Editing an antibody Fv against a DUF4864 domain-containing protein

The target was a DUF4864 domain-containing protein from Rhodobacterales: MRTTLLAAAVALGLAGPAPAQGVDTQIRDVIGGQIEALRADDFAKAFTFASPQIQGLFGTAERFGDMVRQGYPMVWRPSDIRFGGLTERGGASYQSVLITDQAGEVHLLEYEMVMTSDGWEINGVRFLRPGAFGA

The starting Fv, with heavy and light chains each numbered sequentially: VH: EVQLVESGGGLVQPGGSLRLSCAASGFTIRDYGIHWVRQAPGKGLEWVGWIQTRLGVTNYADSVKGRFTISADTSKNTAYLQMNSLRAEDTAVYYCARDGSDEEALFSIRTYIGYWGQGTLVTVSS VL: DIQMTQSPSSLSASVGDRVTITCRASQDIGNFLAWYQQKPGKAPKLLIYSADNLQSGVPSRFSGSGSGTDFTLTISSLQPEDFATYYCQQYNDLPKTFGQGTKVEIK

Predicted structure:
């Protein structure tokens, strides 16, 4: 019944040196951070999570935000998000994300993640075919 | 089955304009990227540009940037290539094509072509 | 823009021969490379995506390899219907660019 998901906390908070964040935690923080910025209509911040190629494609944070609002309300205003598996292929990392929209519909997405000089950034987002789950 | 059918090719004078259509069937154009690729007579393939149809986001090869515009009408399941300020070197068979992955993209740069139309010939000549 | 250079520009081979076509990218493109076959008067056809993934319906004599900047298409036993021109295309970056093509002629 209750499936609560949030990006995991990065630090243990115990004495001794803090462990470095793992790749999966870093990637979840980036994706969760963008969704949080979109939820707050902070499109300038949301845009900073995108890779340089994606930023170049949209041109401005305002255009990025407008396109997300118009086409992808599940990403703009999710009611719930859950992180699935993380896989690596072709030199990029792929994070599956289960997003529940405000109507209660579930969407399975895949975030293509690339490492840049500024850390992990979002280079693409696609639906993992919802029909494969029994459309 | 996935099909794309180009139309609107023909003879046009230099400096002229022409609009090509790409009628899609067997899939919903809104959910896929659509590419335009051209091939001059006896030459290789040249990527012209692409639209992420859901978002209307486009990108173009430098050779056509500023002169060509790609668009889509989801109510007609059709993509378009508007070609302005045509030059003799734009003479080619123009193909429209769909992303090869069956998975729908919100946005993605790293997409390959999987399905091609038959092409339509554009001749730019005095 | 990423430049894609194919070698050779053309080749002649006999039925049954092993044929190798190479493609070099001007910068690292990971595995984001596709191979296309085009017969005269026809649209191109996808053979290989992600450098080494065989498209459904493509005969198993076709294979791809490589990553980074150097890629290879191999036809293990050339058949008469393999007379065609072969193109690589990178899809790592925009704009997506093709190699100049390799014409394979059956001897």
């Amino acid at each position: 019944m209750r499936t609560t998901l949030l990006a995991a906390a990065v630090a243990l908070g115990l004495a001794g040196p803090a462990p470095a964040q793992g790749v999966d935690t870093q990637i979840r923080d980036v994706i969760g951070g963008q969704i949080e910025a979109l939820r707050a209509d902070d499109f300038a911040k949301a845009f900073t999570f995108a890779s340089p190629q994606i930023q170049g494609l949209f041109g401005t944070a305002e255009r990025f935000g407008d396109m997300v609002r118009q086409g992808y309300p599940m990403v703009w205003r999710p009611s719930d998000i859950r992180f699935g598996g993380l896989t690596e292929r072709g030199g990029a990392s792929y994070q599956s994300v289960l997003i529940t929209d405000q109507a209660g519909e579930v969407h399975l997405l895949e975030y293509e993640m690339v490492m840049t000089s500024d850390g992990w950034e979002i280079n693409g987002v696609r639906f993992l075919r919802p029909g494969a789950f029994g459309a | 089955e996935v099909q794309l059918v180009e139309s609107g090719g023909g003879l046009v004078q230099p400096g002229g304009s022409l609009r090509l259509s790409c009628a899609a069937s067997g899939f919903t154009i809104r959910d896929y990227g659509i590419h335009w690729v051209r091939q001059a007579p006896g030459k290789g393939l040249e990527w012209v540009g692409w639209i992420q149809t859901r978002l209307g986001v486009t990108n173009y090869a430098d050779s056509v940037k500023g002169r060509f515009t790609i668009s889509a009408d989801t109510s007609k399941n059709t993509a378009y290539l508007q070609m302005n300020s045509l030059r003799a070197e734009d003479t080619a068979v123009y193909y429209c094509a769909r992303d090869g992955s069956d998975e729908e993209a919100l946005f993605s740069i790293r997409t390959y072509i999987g399905y091609w139309g038959q092409g339509t010939l554009v001749t730019v000549s005095s | 823009d990423i430049q894609m250079t194919q070698s050779p520009s053309s080749l002649s081979a006999s039925v049954g021969d092993r044929v190798t076509i190479t493609c070099r990218a001007s910068q690292d493109i990971g595995n984001f490379l596709a191979w296309y076959q085009q017969k005269p008067g026809k649209a191109p056809k996808l053979l290989i995506y992600s450098a080494d993934n065989l498209q459904s319906g493509v005969p198993s004599r076709f294979s791809g390899s490589g990553s980074g900047t150097d890629f290879t298409l191999t036809i293990s036993s050339l058949q008469p219907e393999d007379f065609a021109t072969y193109y690589c295309q990178q899809y790592n970056d925009l704009p997506k660019t093709f190699g100049q093509g390799t014409k394979v002629e059956i001897k």

Nothing was measured in the laboratory; every structure and outcome here was computed.

The first variant combined heavy V57F/I109V with light G30L. Heavy Val57 had rested against target Leu57, Phe58 and Met67, heavy Ile109 against target Gln53 and Ile54, and light Gly30 had grazed target Gly90. The substitutions enhanced predicted affinity, and this variant became the parent. Heavy Phe57 met target Phe58, Arg63 and Met67, heavy Val109 kept only target Gln53, and light Leu30 stayed peripheral. The ring may have suited this largely nonpolar patch, but no single edit could be credited.

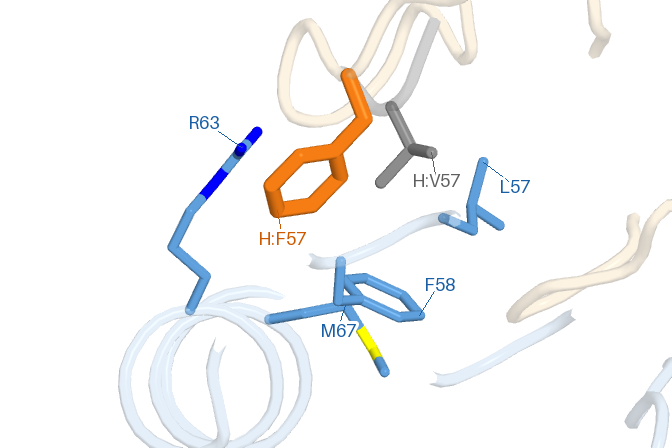
Heavy V57F beside target Leu57, Phe58, Arg63 and Met67, with the old side chain gray, the new one orange and target residues blue. Only one of the repeated predictions is pictured each time, with dashes for its possible hydrogen bonds; some don't hold up in repeat predictions, and the text doesn't count them.

Heavy L106Y changed a leucine that lay against target Tyr72, Val125, Arg126 and Phe127 and shared a backbone hydrogen bond with Val125. Introducing it was predicted to lower binding, so the parent stayed. The tyrosine kept the backbone bond but lost target Arg126 and Phe127, suggesting that a long, flat ring fitted less well than a compact aliphatic group.

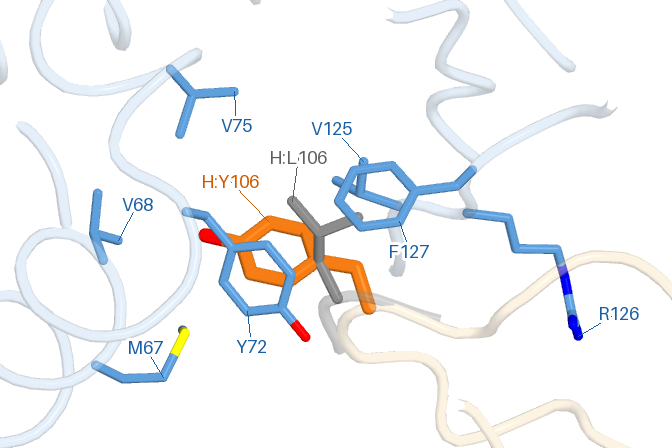
Heavy L106Y among target Met67, Val68, Tyr72, Val75, Val125, Arg126 and Phe127.

Light D93L replaced an aspartate that hydrogen-bonded to target Gln53. With the edit in place, modelled affinity was about the same, and the parent was kept. Leucine leaned on that glutamine instead, so the hydrogen bond appeared replaceable.

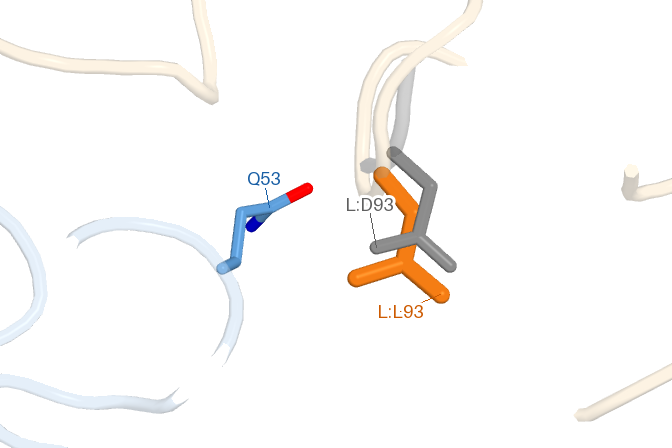
Light D93L next to target Gln53.

Heavy F57V reverted the phenylalanine touching target Phe58, Arg63 and Met67. The substitution was roughly neutral for predicted affinity and was not adopted. Valine traded target Arg63 for Leu57 while holding the other two. Either hydrophobic side chain seemed adequate, so the ring alone probably did not explain the earlier gain.

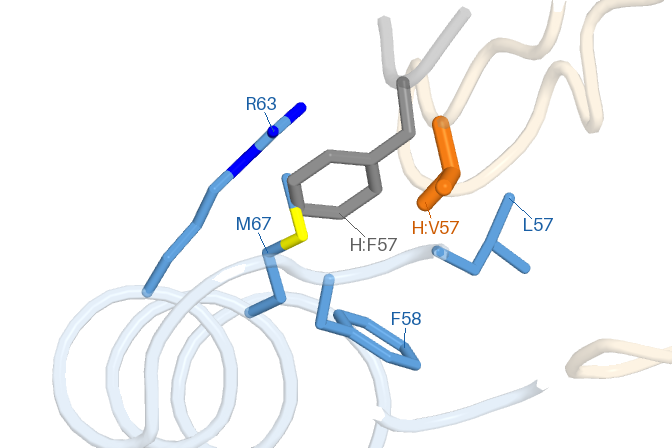
Heavy F57V with target Leu57, Phe58, Arg63 and Met67.

Heavy V109F enlarged a residue that touched only target Gln53. Introducing it lowered computed binding, and it was dropped. The ring reached target Gln53, Ile54, Leu57 and Asn123, but heavy Gln52 lost a hydrogen bond to target Tyr72 and heavy Glu103 a salt bridge to target Arg126. Both had also disappeared in the neutral variants, so the contacts gave no clear explanation.

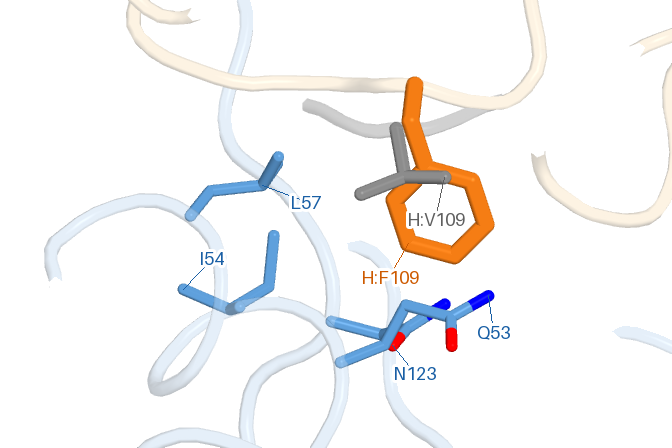
Heavy V109F near target Gln53, Ile54, Leu57 and Asn123.

Heavy A105W/R110K came with light N92L. Heavy Ala105 had skimmed target Tyr72, Val125 and Arg126, heavy Arg110 formed a salt bridge with target Glu112, and light Asn92 made a backbone hydrogen bond to target Gln53. Once these were in the sequence, predicted affinity was far lower, and the parent stood. The salt bridge and backbone bond survived, while heavy Trp105 pressed on target Gly124, Val125 and Arg126. Its bulk may have disturbed CDR-H3, though the edits were not separated.

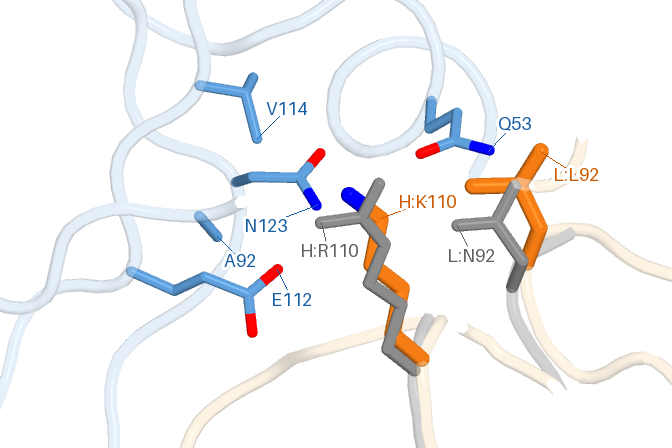
Heavy R110K and light N92L with target Gln53, Ala92, Glu112, Val114 and Asn123.

Heavy E103M/E104Y/F107G altered three CDR-H3 residues. Glu103 had paired with target Arg126 and touched Leu128, while heavy Glu104 hydrogen-bonded to target Tyr72 and the Phe127 backbone. Heavy Phe107 sat among target Ile54, Phe58, Phe64, Met67, Ile122, Gly124 and Val125, bonding backbone to backbone with the last. The substitutions sharply reduced predicted affinity and were discarded. All three new residues made only glancing contact. Emptying a hydrophobic pocket and losing backbone pairing with the target's strand were plausible causes.

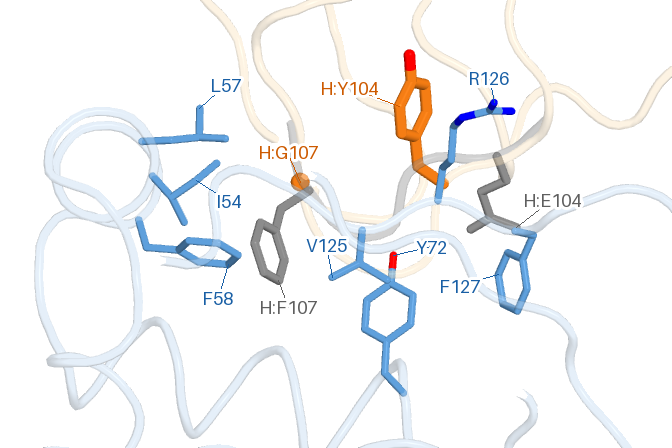
Heavy F107G and E104Y with target Ile54, Leu57, Phe58, Tyr72, Val125, Arg126 and Phe127.

Heavy R54E/F107H was joined by light D93I. Heavy Arg54 had lain against target Tyr72 and hydrogen-bonded to it, heavy Phe107 filled the pocket, and light Asp93 bonded to target Gln53. Introducing these edits was predicted to lower binding greatly, leaving the parent in place. The complex could not be modelled reliably, so the new contacts were unknown. A polar histidine in the greasy pocket was one suspect, and the charge reversal another.

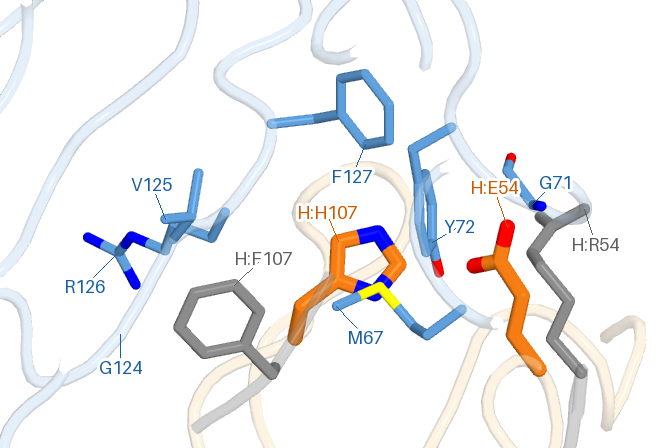
Heavy F107H and R54E, laid onto the parent's pose, with target Met67, Gly71, Tyr72, Gly124, Val125, Arg126 and Phe127.

Heavy L106I/F107R with light L30N changed the two heavy residues paired with the backbone of target Val125, plus a light residue brushing target Gly90 and Gly91. With these in the sequence, computed affinity was far lower, and none was kept. Again the binding arrangement was too uncertain to read. Burying arginine's charge among nonpolar side chains would be costly, making heavy F107R the likeliest cause.

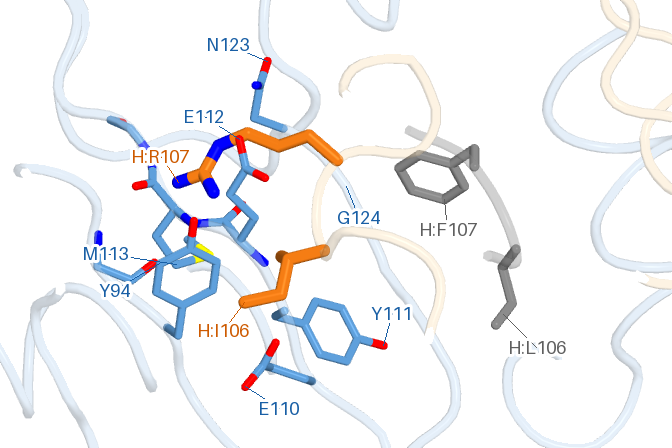
Heavy F107R and L106I, laid onto the parent's pose, with target Ser93, Tyr94, Glu110 through Val114, Asn123 and Gly124.

Heavy E103V/E104D/A105Q replaced the glutamate paired with target Arg126, the glutamate bonded to target Tyr72 and Phe127, and the lightly engaged alanine beside them. The substitutions reduced predicted affinity and were set aside. Heavy Val103 touched target Arg126 without a salt bridge, heavy Asp104 kept target Phe127 but not Tyr72, and heavy Gln105 made little contact. Heavy Phe107 also lost target Phe64 and Met67, so the loop may have seated less well.

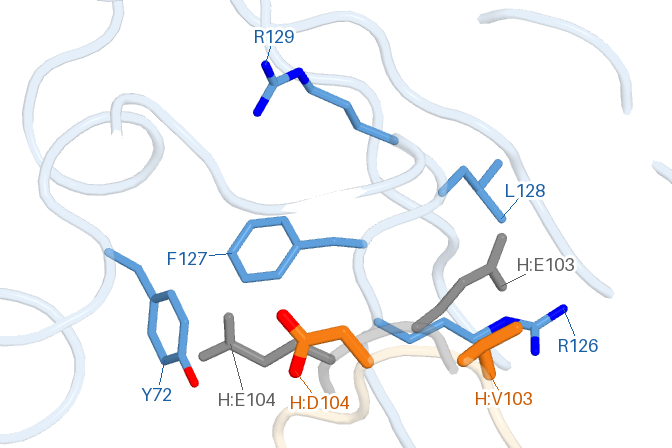
Heavy E104D and E103V with target Tyr72, Arg126, Phe127, Leu128 and Arg129.

Light N92S shortened the residue that made a backbone hydrogen bond to target Gln53. Introducing it left predicted binding essentially intact, and the parent was retained. Serine made the same bond, as might be expected when the main chain supplies the contact.

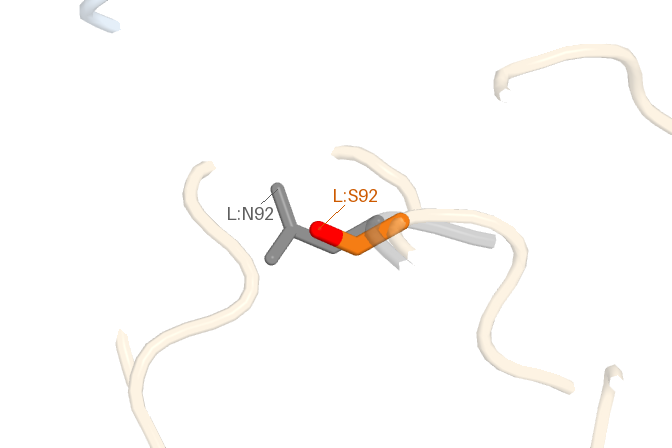
Light N92S, with no target residue close enough to be drawn.

Heavy L106I, this time alone, reshaped the side chain against target Tyr72, Val125, Arg126 and Phe127. Once it was in the sequence, predicted affinity was higher, and the variant became the parent. Isoleucine kept the backbone bond, gave up target Arg126 and added target Met67 and Leu109. Its branch near the backbone probably suited both the strand-like pairing and the nonpolar surface. A useful edit had evidently been masked by its companions earlier.

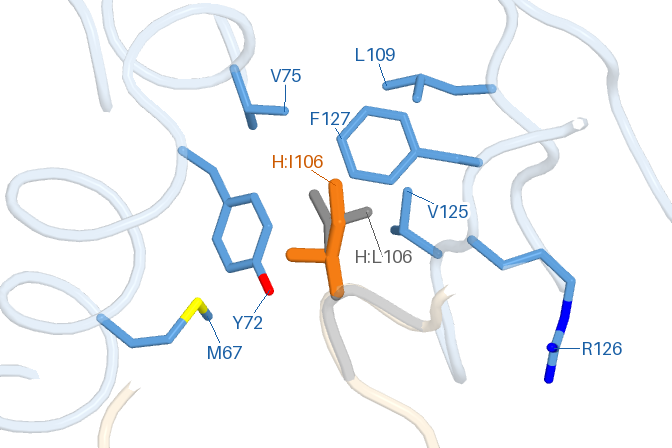
Heavy L106I among target Met67, Tyr72, Val75, Leu109, Val125, Arg126 and Phe127.

Heavy L55A/F107Y/V109I changed a leucine on target Met67, the phenylalanine in the pocket, and a valine on target Gln53. The substitutions enhanced modelled affinity and were carried forward as the new parent. Heavy Tyr107 preserved the pocket contacts and added a hydrogen bond to target Gln34. Heavy Ile109 gained target Leu57, and heavy Ala55 still touched target Met67. Giving a buried hydroxyl a partner was an attractive explanation, although the other edits may have contributed.

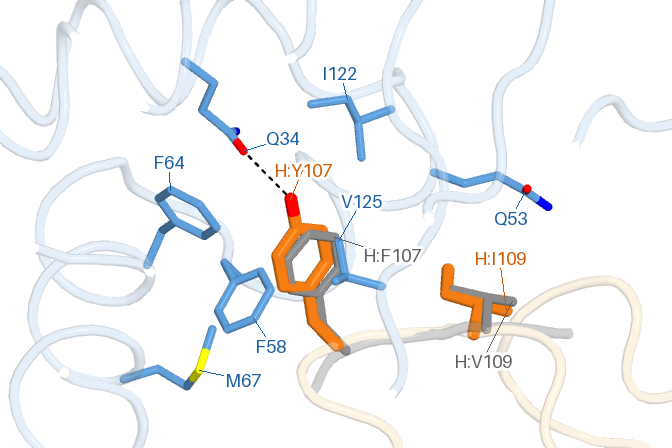
Heavy F107Y and V109I with target Gln34, Gln53, Phe58, Phe64, Met67, Ile122 and Val125.

Heavy I109L was combined with light D93K/L94Q. Heavy Ile109 had contacted target Gln53 and Leu57, while light Asp93 and Leu94 only grazed those two residues, respectively. Introducing the edits lowered predicted binding, so the parent stayed. Heavy Leu109 kept both partners, light Lys93 leaned on target Gln53, light Gln94 remained marginal, and light Asn92 lost its backbone bond. These modest changes did not single out a cause.

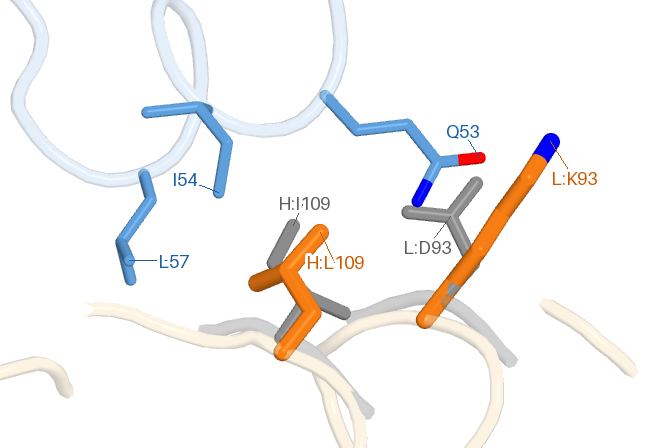
Heavy I109L and light D93K near target Gln53, Ile54 and Leu57.

Heavy R54K/E104I came with light N92Y. Heavy Arg54 had rested on target Gly71 and Tyr72, heavy Glu104 bonded to target Tyr72 and Phe127, and light Asn92 to target Gln53. With these edits in place, computed affinity was about unchanged, and they were not adopted. Heavy Lys54 added a hydrogen bond to the backbone of target Gly71, heavy Ile104 held only target Phe127, and light Tyr92 lost its bond. Gains and losses may have balanced.

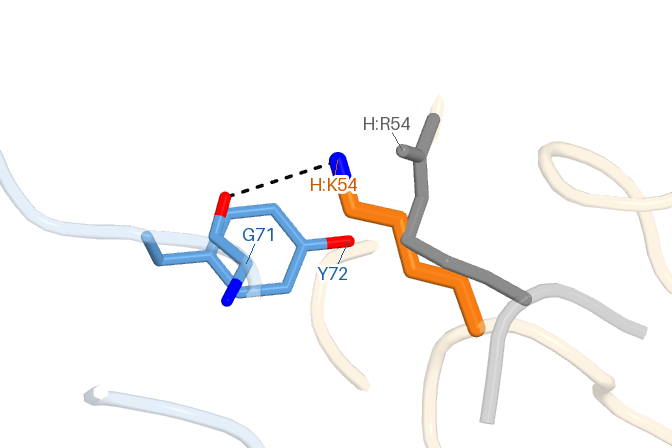
Heavy R54K with target Gly71 and Tyr72, the parent laid onto the variant's pose.

Heavy E104I alone replaced the glutamate engaging target Tyr72 and Phe127. The substitution was about neutral for predicted affinity, and the parent remained. Isoleucine lost target Tyr72 but kept both the packing and the backbone bond with target Phe127, suggesting that the acidic group was dispensable.

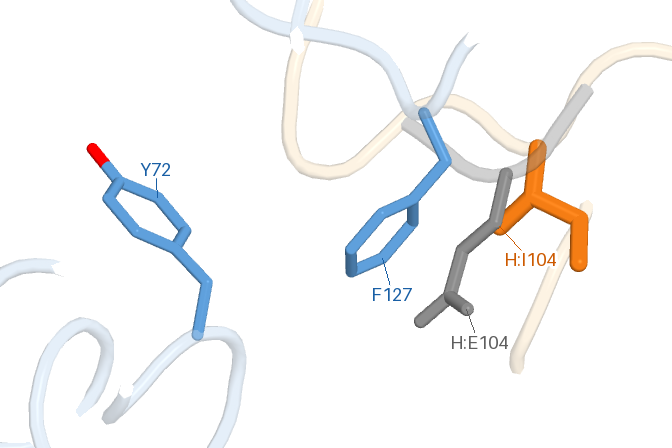
Heavy E104I beside target Tyr72 and Phe127.

Heavy F57V/I109V was paired with light N31A. Heavy Phe57 had covered target Leu57, Phe58, Arg63 and Met67, heavy Ile109 met target Gln53 and Leu57, and light Asn31 skimmed target Gly90. Introducing the edits left modelled binding much as it was, so the parent was kept. Heavy Val57 retained target Leu57 and Phe58, and heavy Val109 only target Gln53. Light Ala31 gained a backbone hydrogen bond with target Gly90, and heavy Trp50 picked up target Leu57, perhaps compensating.

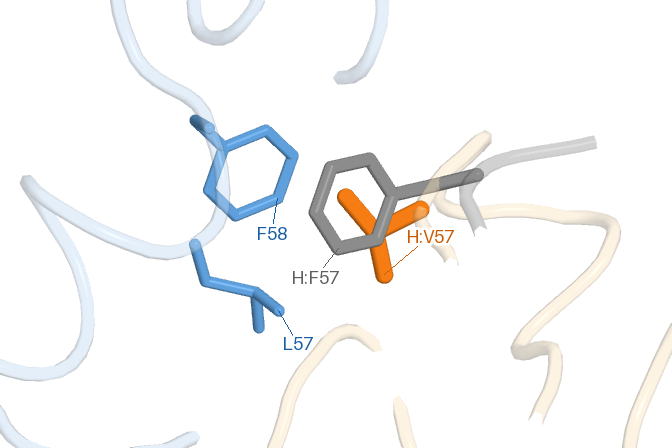
Heavy F57V with target Leu57 and Phe58, the parent laid onto the variant's pose.

The best design overall carried heavy L55A/V57F/L106I/F107Y and light G30L, with heavy position 109 back at isoleucine. Its interface was modelled with confidence, and its predicted binding was far better than that of the starting Fv.

Its sequence was: VH: EVQLVESGGGLVQPGGSLRLSCAASGFTIRDYGIHWVRQAPGKGLEWVGWIQTRAGFTNYADSVKGRFTISADTSKNTAYLQMNSLRAEDTAVYYCARDGSDEEAIYSIRTYIGYWGQGTLVTVSS VL: DIQMTQSPSSLSASVGDRVTITCRASQDILNFLAWYQQKPGKAPKLLIYSADNLQSGVPSRFSGSGSGTDFTLTISSLQPEDFATYYCQQYNDLPKTFGQGTKVEIK

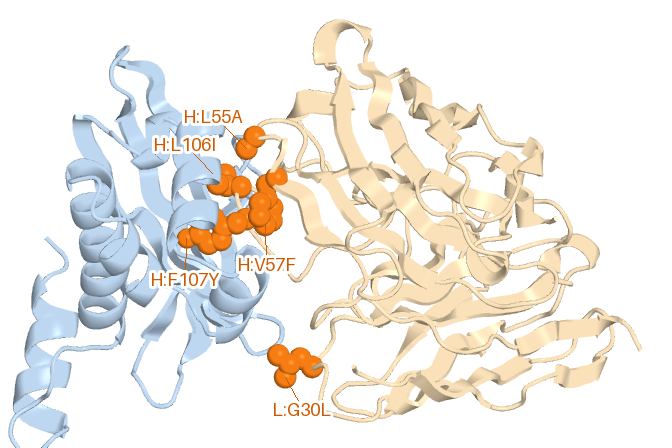
The whole final complex, with the target pale blue, the binder pale orange and side chains that differ from the start as orange spheres.

For this target, the predictions favored a CDR-H3 that paired its backbone with target Val125 and Phe127 and placed a large aromatic residue, heavy 107, in the pocket lined by target Ile54, Phe58, Phe64, Met67 and Ile122. Phenylalanine served there, and tyrosine also reached target Gln34. Heavy 106 did best as isoleucine, between target Tyr72, Leu109, Val125 and Phe127. Heavy 109 suited valine or isoleucine beside target Gln53, and heavy 57 accepted valine or phenylalanine against target Phe58. A positive charge at heavy 110 paired with target Glu112, though its importance was never isolated.

The predictions were more tolerant at the edges, accepting isoleucine at heavy 104, serine at light 92 and leucine at light 93. They argued against tyrosine at heavy 106 and phenylalanine at heavy 109. On evidence from combined edits only, they also disfavored replacing heavy Glu103, enlarging heavy Ala105 and, above all, putting glycine, histidine or arginine at heavy 107.